Scientist: The target is a helix-turn-helix protein from Segatella oulorum, possibly a single domain of it: MEKVIMKAARTDNGYCCACDLIPRWVVAYDGDINGFKDYVKESIEFYVEGRKKDGEPYNPIFDGKYCIVYDFDIPTLLDYYRGIFSFAALQTITGINQKQLAHYASGSSSPRPKQISKIKDGLRKLAKDIEMVTV

The starting antibody Fv is: VH: EVQLQQSGAELVKAGASVKLSCPASGLISRVDTIHWVKQRPEQGLEWIGRIMGRNGITKFDPKFQGKATITADTSSNTAYLQLSSLTSEDTAVYYCAREYIFGLDYWGQGTTLTVSS VL: DIQMTQSSSSFSVSLGDRVTITCKATEDILYQLAWYQQKPGSAPRLLISGADELKTGVPSRFSGSGSGKDYTLSITSLQTEDVATYYCQQNLLGSATFGGGTKLEIK

A model of the two together, with the target as the first chain:
Amino acid sequence: MEKVIMKAARTDNGYCCACDLIPRWVVAYDGDINGFKDYVKESIEFYVEGRKKDGEPYNPIFDGKYCIVYDFDIPTLLDYYRGIFSFAALQTITGINQKQLAHYASGSSSPRPKQISKIKDGLRKLAKDIEMVTV
Amino acid sequence: EVQLQQSGAELVKAGASVKLSCPASGLISRVDTIHWVKQRPEQGLEWIGRIMGRNGITKFDPKFQGKATITADTSSNTAYLQLSSLTSEDTAVYYCAREYIFGLDYWGQGTTLTVSS
Amino acid sequence: DIQMTQSSSSFSVSLGDRVTITCKATEDILYQLAWYQQKPGSAPRLLISGADELKTGVPSRFSGSGSGKDYTLSITSLQTEDVATYYCQQNLLGSATFGGGTKLEIK
């Protein structure tokens, strides 16, 4: 299954994203993350249908089976998971001090690549652990 | 075909309120957004605000906060602009326009509002 | 708030001229810029979206360019029907701010 990467960020009232496969297009949505994901899916469909109607080119990946993968900036990623986890829990997950995580979330400090890797690897490890635990 | 058929001209006294309508043929779909734009006589275009069809959430230019209210009725496929505490500065043509990916591609014909003393 | 400034409020032009209208944003608007044509008594008409993409049915003598904060509308070989007022508009993040407009007048 092909992956469509949407580079996404938090805005004052919602989210925005862009994708290399649709040059110069920025999608903006006011509302929660779930509404944003639905809006992005619907907006891609609208774009593709409009291009077809006008006989204009578009990336053929959208004619097949694909999934949308969101690539958040670090403040957006941490804010997304703060709706689920405290900074203390995120410290346990990532190995990064919760005070530092709060600075990353606010944007007052930017993580270096090694710290970004800790965040990503911690969350991936948790996702795998969740798949192996049942009730 | 999308068409925005705005309500007819309005003559209203200062201090009153008015509600302008923008019925759409076609649909205010979940991805459509309706914008309202003001144009005073011999002046440029001023963005008032917009409403998202997906969730009814509005956004306004700061100059129109408290002056303008934008609503939509999905059952009648109509967007509305309400203006309160009218003054002579509100005398203008008011356009509704649909945002379709990358721009305002369909515009209503405009509603002329005249505010009398 | 993002503000849009058009370089001139009016141009005196002759038929056949090349006309260039510039538009400057106060912030990077990531190509989220549209150009509109408006004739007296009519609603604006979308000409160009995404800074450089012509809307279907717009003559090829119109073109858009630019990036960052600085954008340009060009009309090659001006025709009678191109005499109008032109507006730029940023549409980043769900807002829509217009430039002040540029009126083309025949000398």
């Amino acid at each position: 299954m092909e992956k469509v990467i949407m580079k996404a960020a938090r805005t004052d009232n919602g989210y925005c994203c862009a994708c290399d496969l649709i040059p110069r297009w920025v999608v903006a949505y006011d509302g929660d993350i779930n509404g944003f994901k639905d809006y992005v899916k619907e907006s891609i469909e609208f774009y593709v249908e409009g291009r077809k109607k006008d006989g204009e080119p578009y990336n053929p990946i959208f004619d097949g089976k694909y999934c949308i993968v969101y690539d958040f900036d670090i403040p957006t990623l941490l804010d997304y998971y703060r709706g689920i986890f405290s900074f203390a829990a995120l410290q346990t997950i990532t190995g990064i001090n919760q005070k530092q995580l709060a600075h990353y979330a606010s944007g007052s400090s930017s993580p270096r690549p090694k710290q970004i890797s800790k965040i990503k690897d911690g969350l991936r490890k948790l996702a795998k652990d969740i798949e192996m635990v049942t009730v | 075909e999308v068409q925005l058929q705005q309500s007819g001209a309005e003559l209203v006294k200062a201090g009153a309120s008015v509600k302008l309508s923008c019925p759409a043929s076609g649909l205010i779909s979940r991805v459509d957004t309706i914008h309202w734009v003001k144009q005073r006589p011999e002046q440029g275009l001023e963005w008032i605000g917009r409403i998202m069809g997906r969730n009814g959430i509005t956004k306004f230019d700061p100059k129109f906060q408290g002056k303008a209210t934008i609503t939509a009725d999905t059952s009648s496929n109509t967007a509305y602009l309400q203006l309160s505490s009218l003054t002579s500065e509100d005398t203008a043509v008011y356009y509704c326009a649909r945002e379709y990916i990358f721009g305002l591609d369909y515009w209503g014909q405009g509603t002329t509002l005249t505010v009398s003393s | 708030d993002i503000q849009m400034t058009q370089s001139s409020s009016s141009f005196s032009v002759s038929l056949g001229d090349r006309v260039t209208i510039t538009c400057k944003a106060t912030e990077d608007i990531l190509y989220q810029l549209a150009w509109y044509q408006q004739k007296p008594g009519s609603a604006p008409r979308l000409l160009i979206s995404g800074a450089d993409e012509l809307k279907t049915g717009v003559p090829s003598r119109f073109s858009g360019s630019g990036s960052g904060k600085d954008y340009t509308l060009s009309i090659t070989s001006l025709q009678t029907e191109d005499v109008a007022t032109y507006y730029c508009q940023q549409n980043l993040l769900g807002s829509a701010t217009f430039g002040g407009g540029t009126k083309l007048e025949i000398k």

Colleague: All structures and binding outcomes here are computer predictions rather than measurements.

Scientist: Numbering each chain sequentially, with H: for heavy, L: for light and no prefix for the target, what does H:D32L+H:T33K do?

Colleague: It is predicted to stabilize the complex and becomes the parent. H:D32 only grazes F46, whereas leucine rests against it, plausibly a better partner for an aromatic ring. H:K33 trades threonine's faint contact with Y39 for a hydrogen bond to the A28 backbone. Either swap could be responsible.

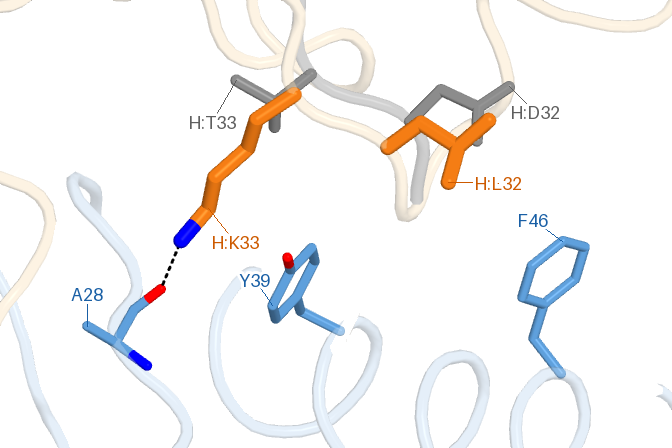
H:D32L+H:T33K near A28, Y39 and F46, with old side chains gray, new ones orange and target residues blue. The close-ups each come from a single predicted structure, whose polar contacts are dashed; the text counts only contacts that most of the models share.

Scientist: What about H:N55Q+H:F102L?

Colleague: That comes out behind in the prediction, so the parent stays. H:N55 hydrogen-bonds to Y29 and the D30 backbone, and glutamine, perhaps too long, loses those bonds. H:L102 keeps phenylalanine's contact with W25 but exchanges Y47 for R24.

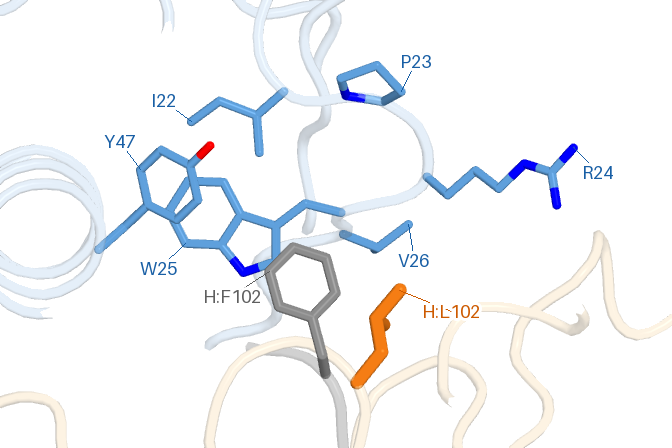
H:F102L beside R24, W25 and Y47.

Scientist: And H:R30K+L:G50T?

Colleague: The prediction is essentially unchanged, and neither swap is kept. Lysine preserves the positive charge and the salt bridge to E42. L:T50 retains glycine's backbone hydrogen bond to R24 and adds packing there, without evident benefit.

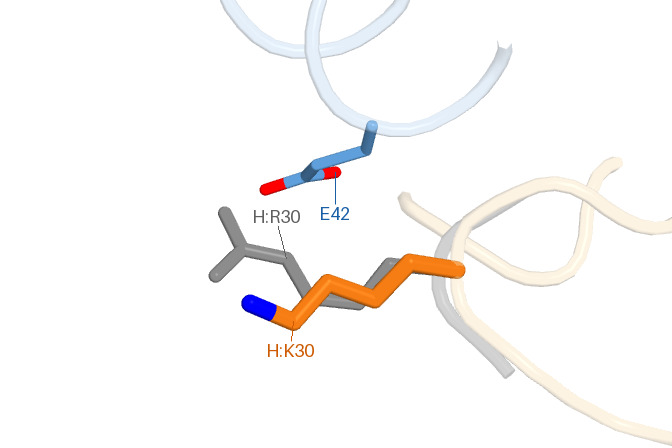
H:R30K beside E42.

Scientist: How does H:R50Y+L:G94R fare?

Colleague: It is predicted to destabilize the complex greatly and is dropped. The H:R50 salt bridge to D30 becomes a hydrogen bond from neutral tyrosine, suggesting that the charge matters. L:R94 merely brushes T11 and D12, as glycine does A28, though it may share the blame.

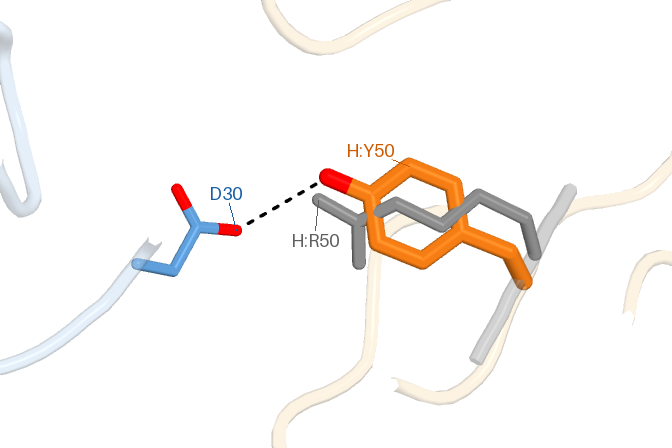
H:R50Y beside D30.

Scientist: What happens with H:Y100W+L:G50E?

Colleague: This design falls behind the parent in the prediction. Tryptophan still lies against F46 but lacks tyrosine's hydroxyl and loses the hydrogen bonds to the S43 and Y47 backbone. L:E50 also gives up glycine's backbone bond to R24.

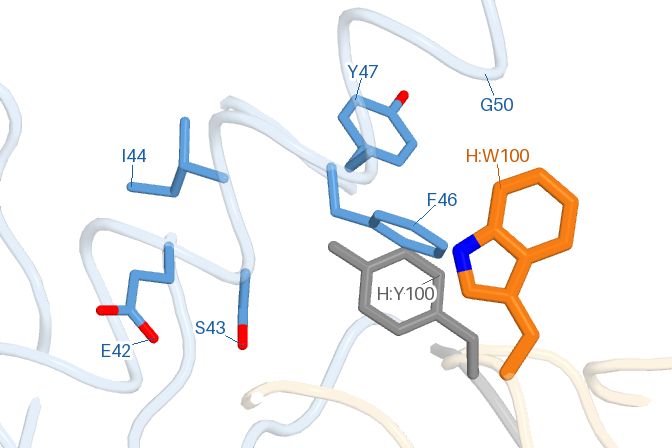
H:Y100W near S43, F46 and Y47.

Scientist: And H:R50H+L:Y31N?

Colleague: The pair is predicted to destabilize the complex, so the parent stands. Histidine, shorter and mostly neutral, loses the salt bridge to D30, while L:N31 loses tyrosine's packing against R24. Again, D30 appears to favor a long, positive partner.

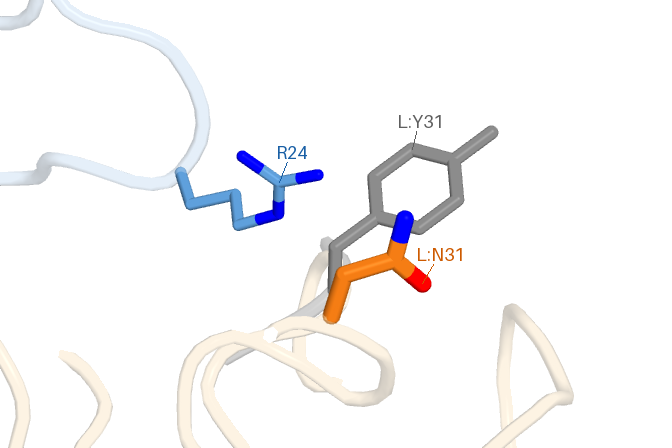
L:Y31N beside R24.

Scientist: What does H:M52Q+L:L30R give?

Colleague: It comes out ahead in the prediction and is the new parent. Glutamine gives up methionine's contact with Y39 but stays against Y29 and D30, adding a hydrogen bond to the D30 backbone. That bond is the likelier explanation, since neither residue at L:30 engages the target consistently.

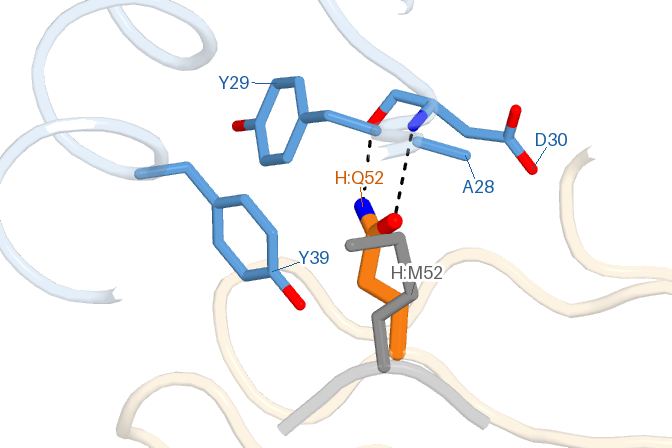
H:M52Q near Y29, D30 and Y39.

Scientist: How about L:A51G+L:T56N?

Colleague: It ties with the parent in the prediction and is set aside. Glycine loses alanine's marginal contact with R24, and L:N56 loses threonine's hydrogen bond to E56, so both interactions look dispensable.

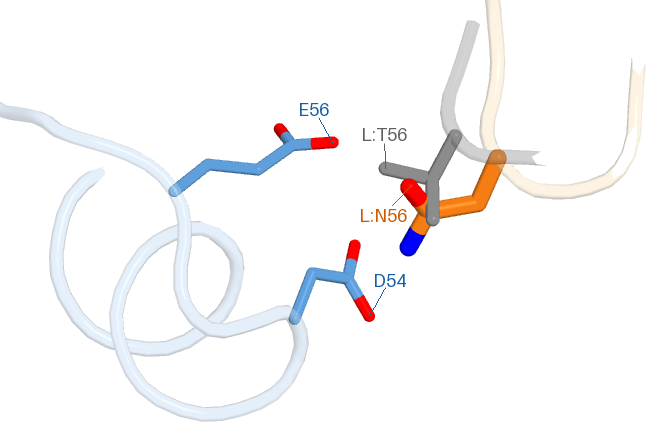
L:T56N near D54 and E56.

Scientist: And H:Y100T+L:D52N?

Colleague: Predicted stability hardly moves, so the parent remains. Threonine still meets F46, though without tyrosine's hydrogen bond to its backbone, and L:N52 turns a salt bridge with R24 into a hydrogen bond. A bridge gained between H:R30 and E42 may compensate.

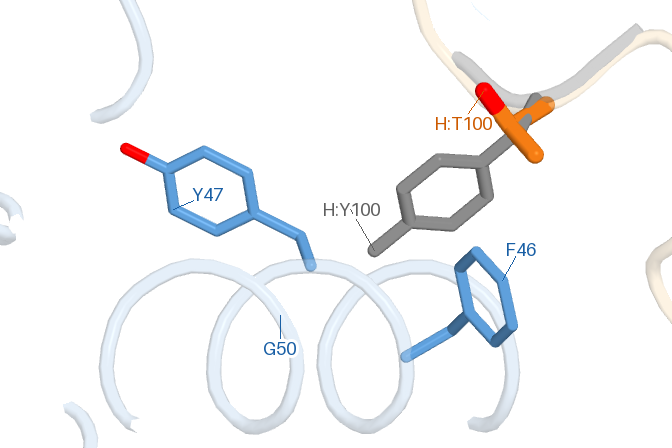
H:Y100T near F46, Y47 and G50.

Scientist: What comes of L:Y31L+L:G94D?

Colleague: The prediction puts it level with the parent, which stays. Leucine loses tyrosine's packing against R24, and L:D94 brings a negative charge near D30 where glycine only skims A28. Both look unfavorable, but H:R30 again gains a bridge to E42, perhaps offsetting them.

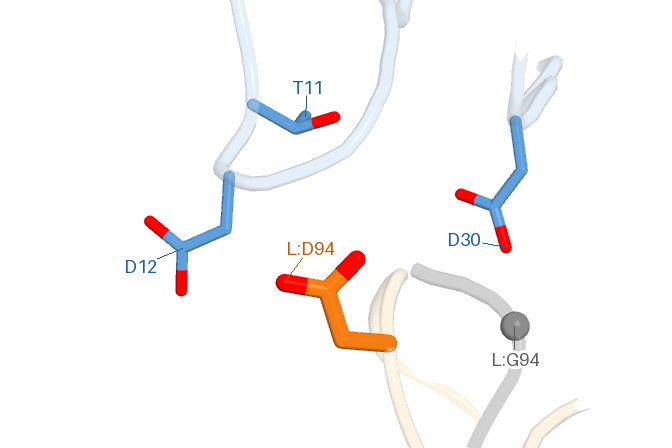
L:G94D near T11, D12 and D30.

Scientist: And H:Q52L+L:G50D?

Colleague: That comes out far behind in the prediction and is discarded. Leucine sits against Y29 and Y39, but its side chain cannot replace glutamine's hydrogen bond to the D30 backbone. L:D50, like glycine, only grazes R24, yet a cost from its charge cannot be excluded.

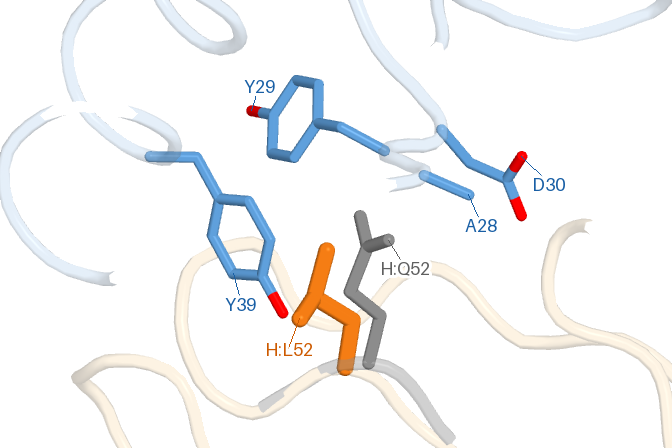
H:Q52L near Y29, D30 and Y39.

Scientist: What about H:I34M+H:G53H?

Colleague: It is predicted to stabilize the complex, and both swaps are carried forward. Neither position holds a contact with the target before or after, so any effect is presumably indirect, perhaps through loop shape. H:R30 gains salt bridges to E42 and E45 and leans on F46, while H:V31 lets go of Y39 and E42.

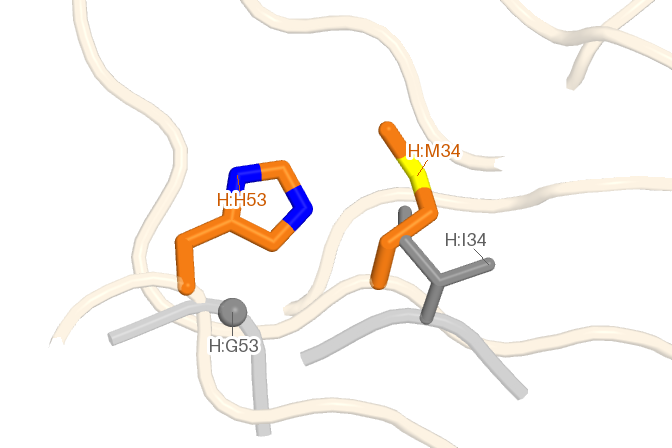
H:I34M+H:G53H, with no target residue close enough to draw.

Scientist: How does H:I101Y+L:R30L compare?

Colleague: The prediction is about even, so neither is adopted. Tyrosine keeps isoleucine's packing with W25 and Y47, reaches I22 and adds a backbone hydrogen bond to W25. The contacts don't explain why this brings no gain. Either residue at L:30 only brushes R24.

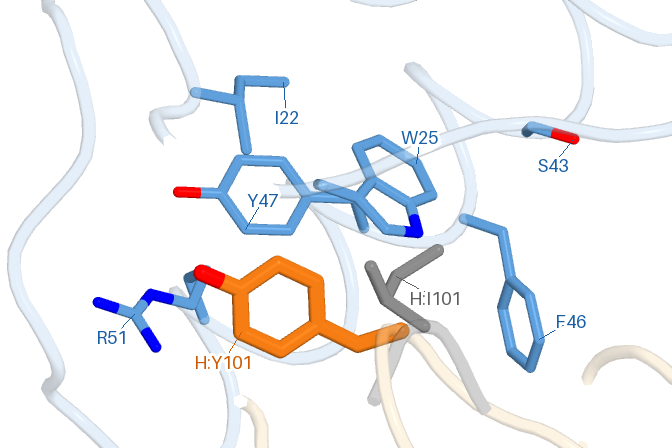
H:I101Y near I22, W25 and Y47.

Scientist: And H:I57P+H:Y100L?

Colleague: Together they are predicted to destabilize the complex and are rejected. H:Y100 lies along F46, Y47 and G50 and hydrogen-bonds to the Y47 backbone, all of which leucine loses. Proline preserves isoleucine's contact with D30, so the leucine seems more suspect, although proline could also strain its loop.

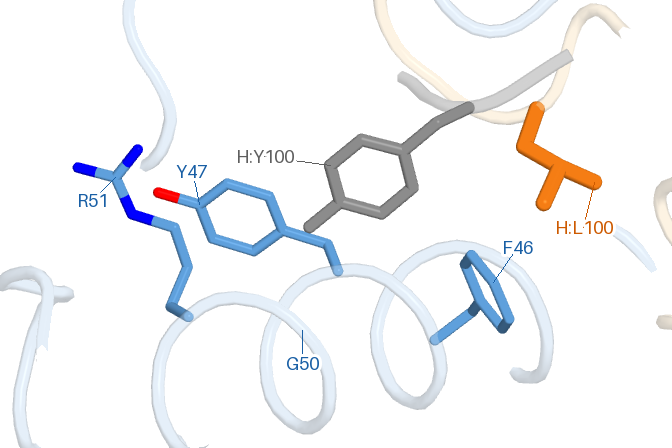
H:Y100L near F46, Y47 and G50.

Scientist: What does H:I57V+L:E53D do?

Colleague: It makes little predicted difference, leaving the parent in place. The smaller valine loses most of its contact with D30, while aspartate maintains glutamate's salt bridge to R51. Either acid seems to serve there.

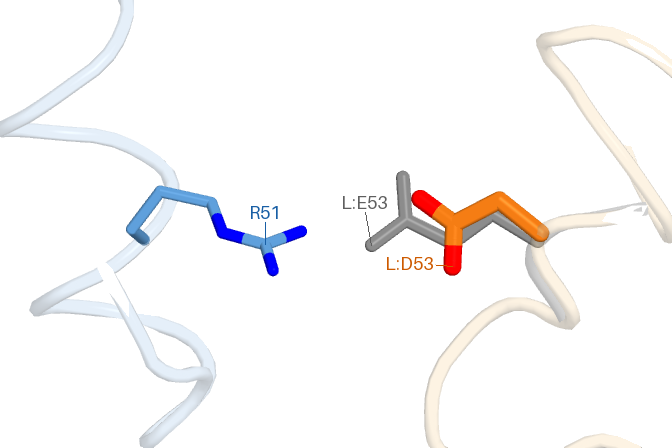
L:E53D beside R51.

Scientist: And H:F102V+L:Q32V?

Colleague: It comes out neither ahead nor behind in the prediction and is not retained. H:V102 scarcely reaches R24 and W25, where phenylalanine packs. L:V32 stays against V26 but loses glutamine's hydrogen bond to the R24 backbone. New contacts elsewhere, including L:L92 against V26, may make up the difference.

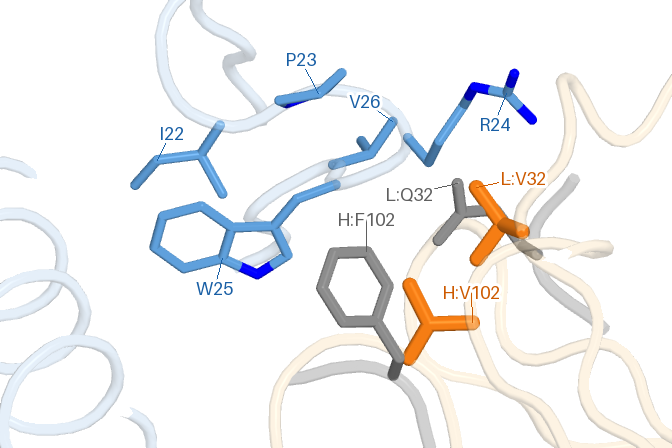
H:F102V+L:Q32V near R24, W25 and V26.

Scientist: Which design is best overall?

Colleague: The one carrying H:D32L+H:T33K+H:I34M+H:M52Q+H:G53H+L:L30R. It comes out far ahead of the start in the prediction, with a confidently modelled interface: VH: EVQLQQSGAELVKAGASVKLSCPASGLISRVLKMHWVKQRPEQGLEWIGRIQHRNGITKFDPKFQGKATITADTSSNTAYLQLSSLTSEDTAVYYCAREYIFGLDYWGQGTTLTVSS VL: DIQMTQSSSSFSVSLGDRVTITCKATEDIRYQLAWYQQKPGSAPRLLISGADELKTGVPSRFSGSGSGKDYTLSITSLQTEDVATYYCQQNLLGSATFGGGTKLEIK

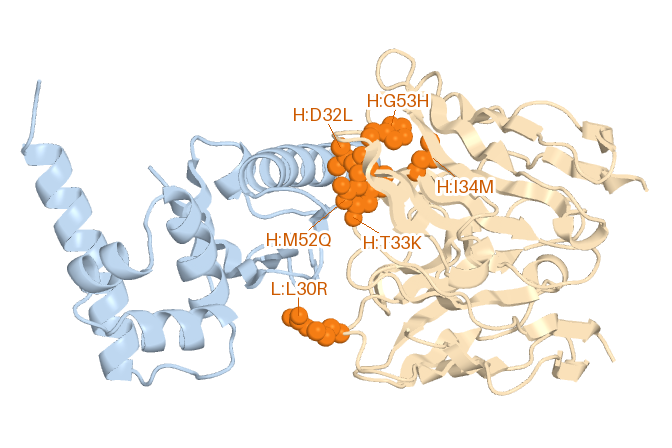
The final complex, with the target pale blue, the binder pale orange and side chains that differ from the start as orange spheres.

Scientist: So what does this target want from a binder?

Colleague: The swaps come in pairs, so individual roles are inferred. Around A28, Y29 and D30, the predictions favor positive charge and well-placed hydrogen bonds: lysine at H:33, arginine at H:50, glutamine at H:52 and asparagine at H:55. Along the target's helix, they favor leucine at H:32 and a residue at H:100 that stays against F46, such as tyrosine or threonine. Basic residues at H:30 and H:54 meet that helix's acids, possibly with indirect help from H:M34 and H:H53.

Packing around R24 and W25, from H:101, H:102 and L:31, appears more tolerant of change. The predictions argue against removing the charge at H:50, lengthening H:55, or placing leucine at H:52 or leucine or tryptophan at H:100. Acids at L:50 also deserve caution, since they appear only in designs predicted to destabilize the complex.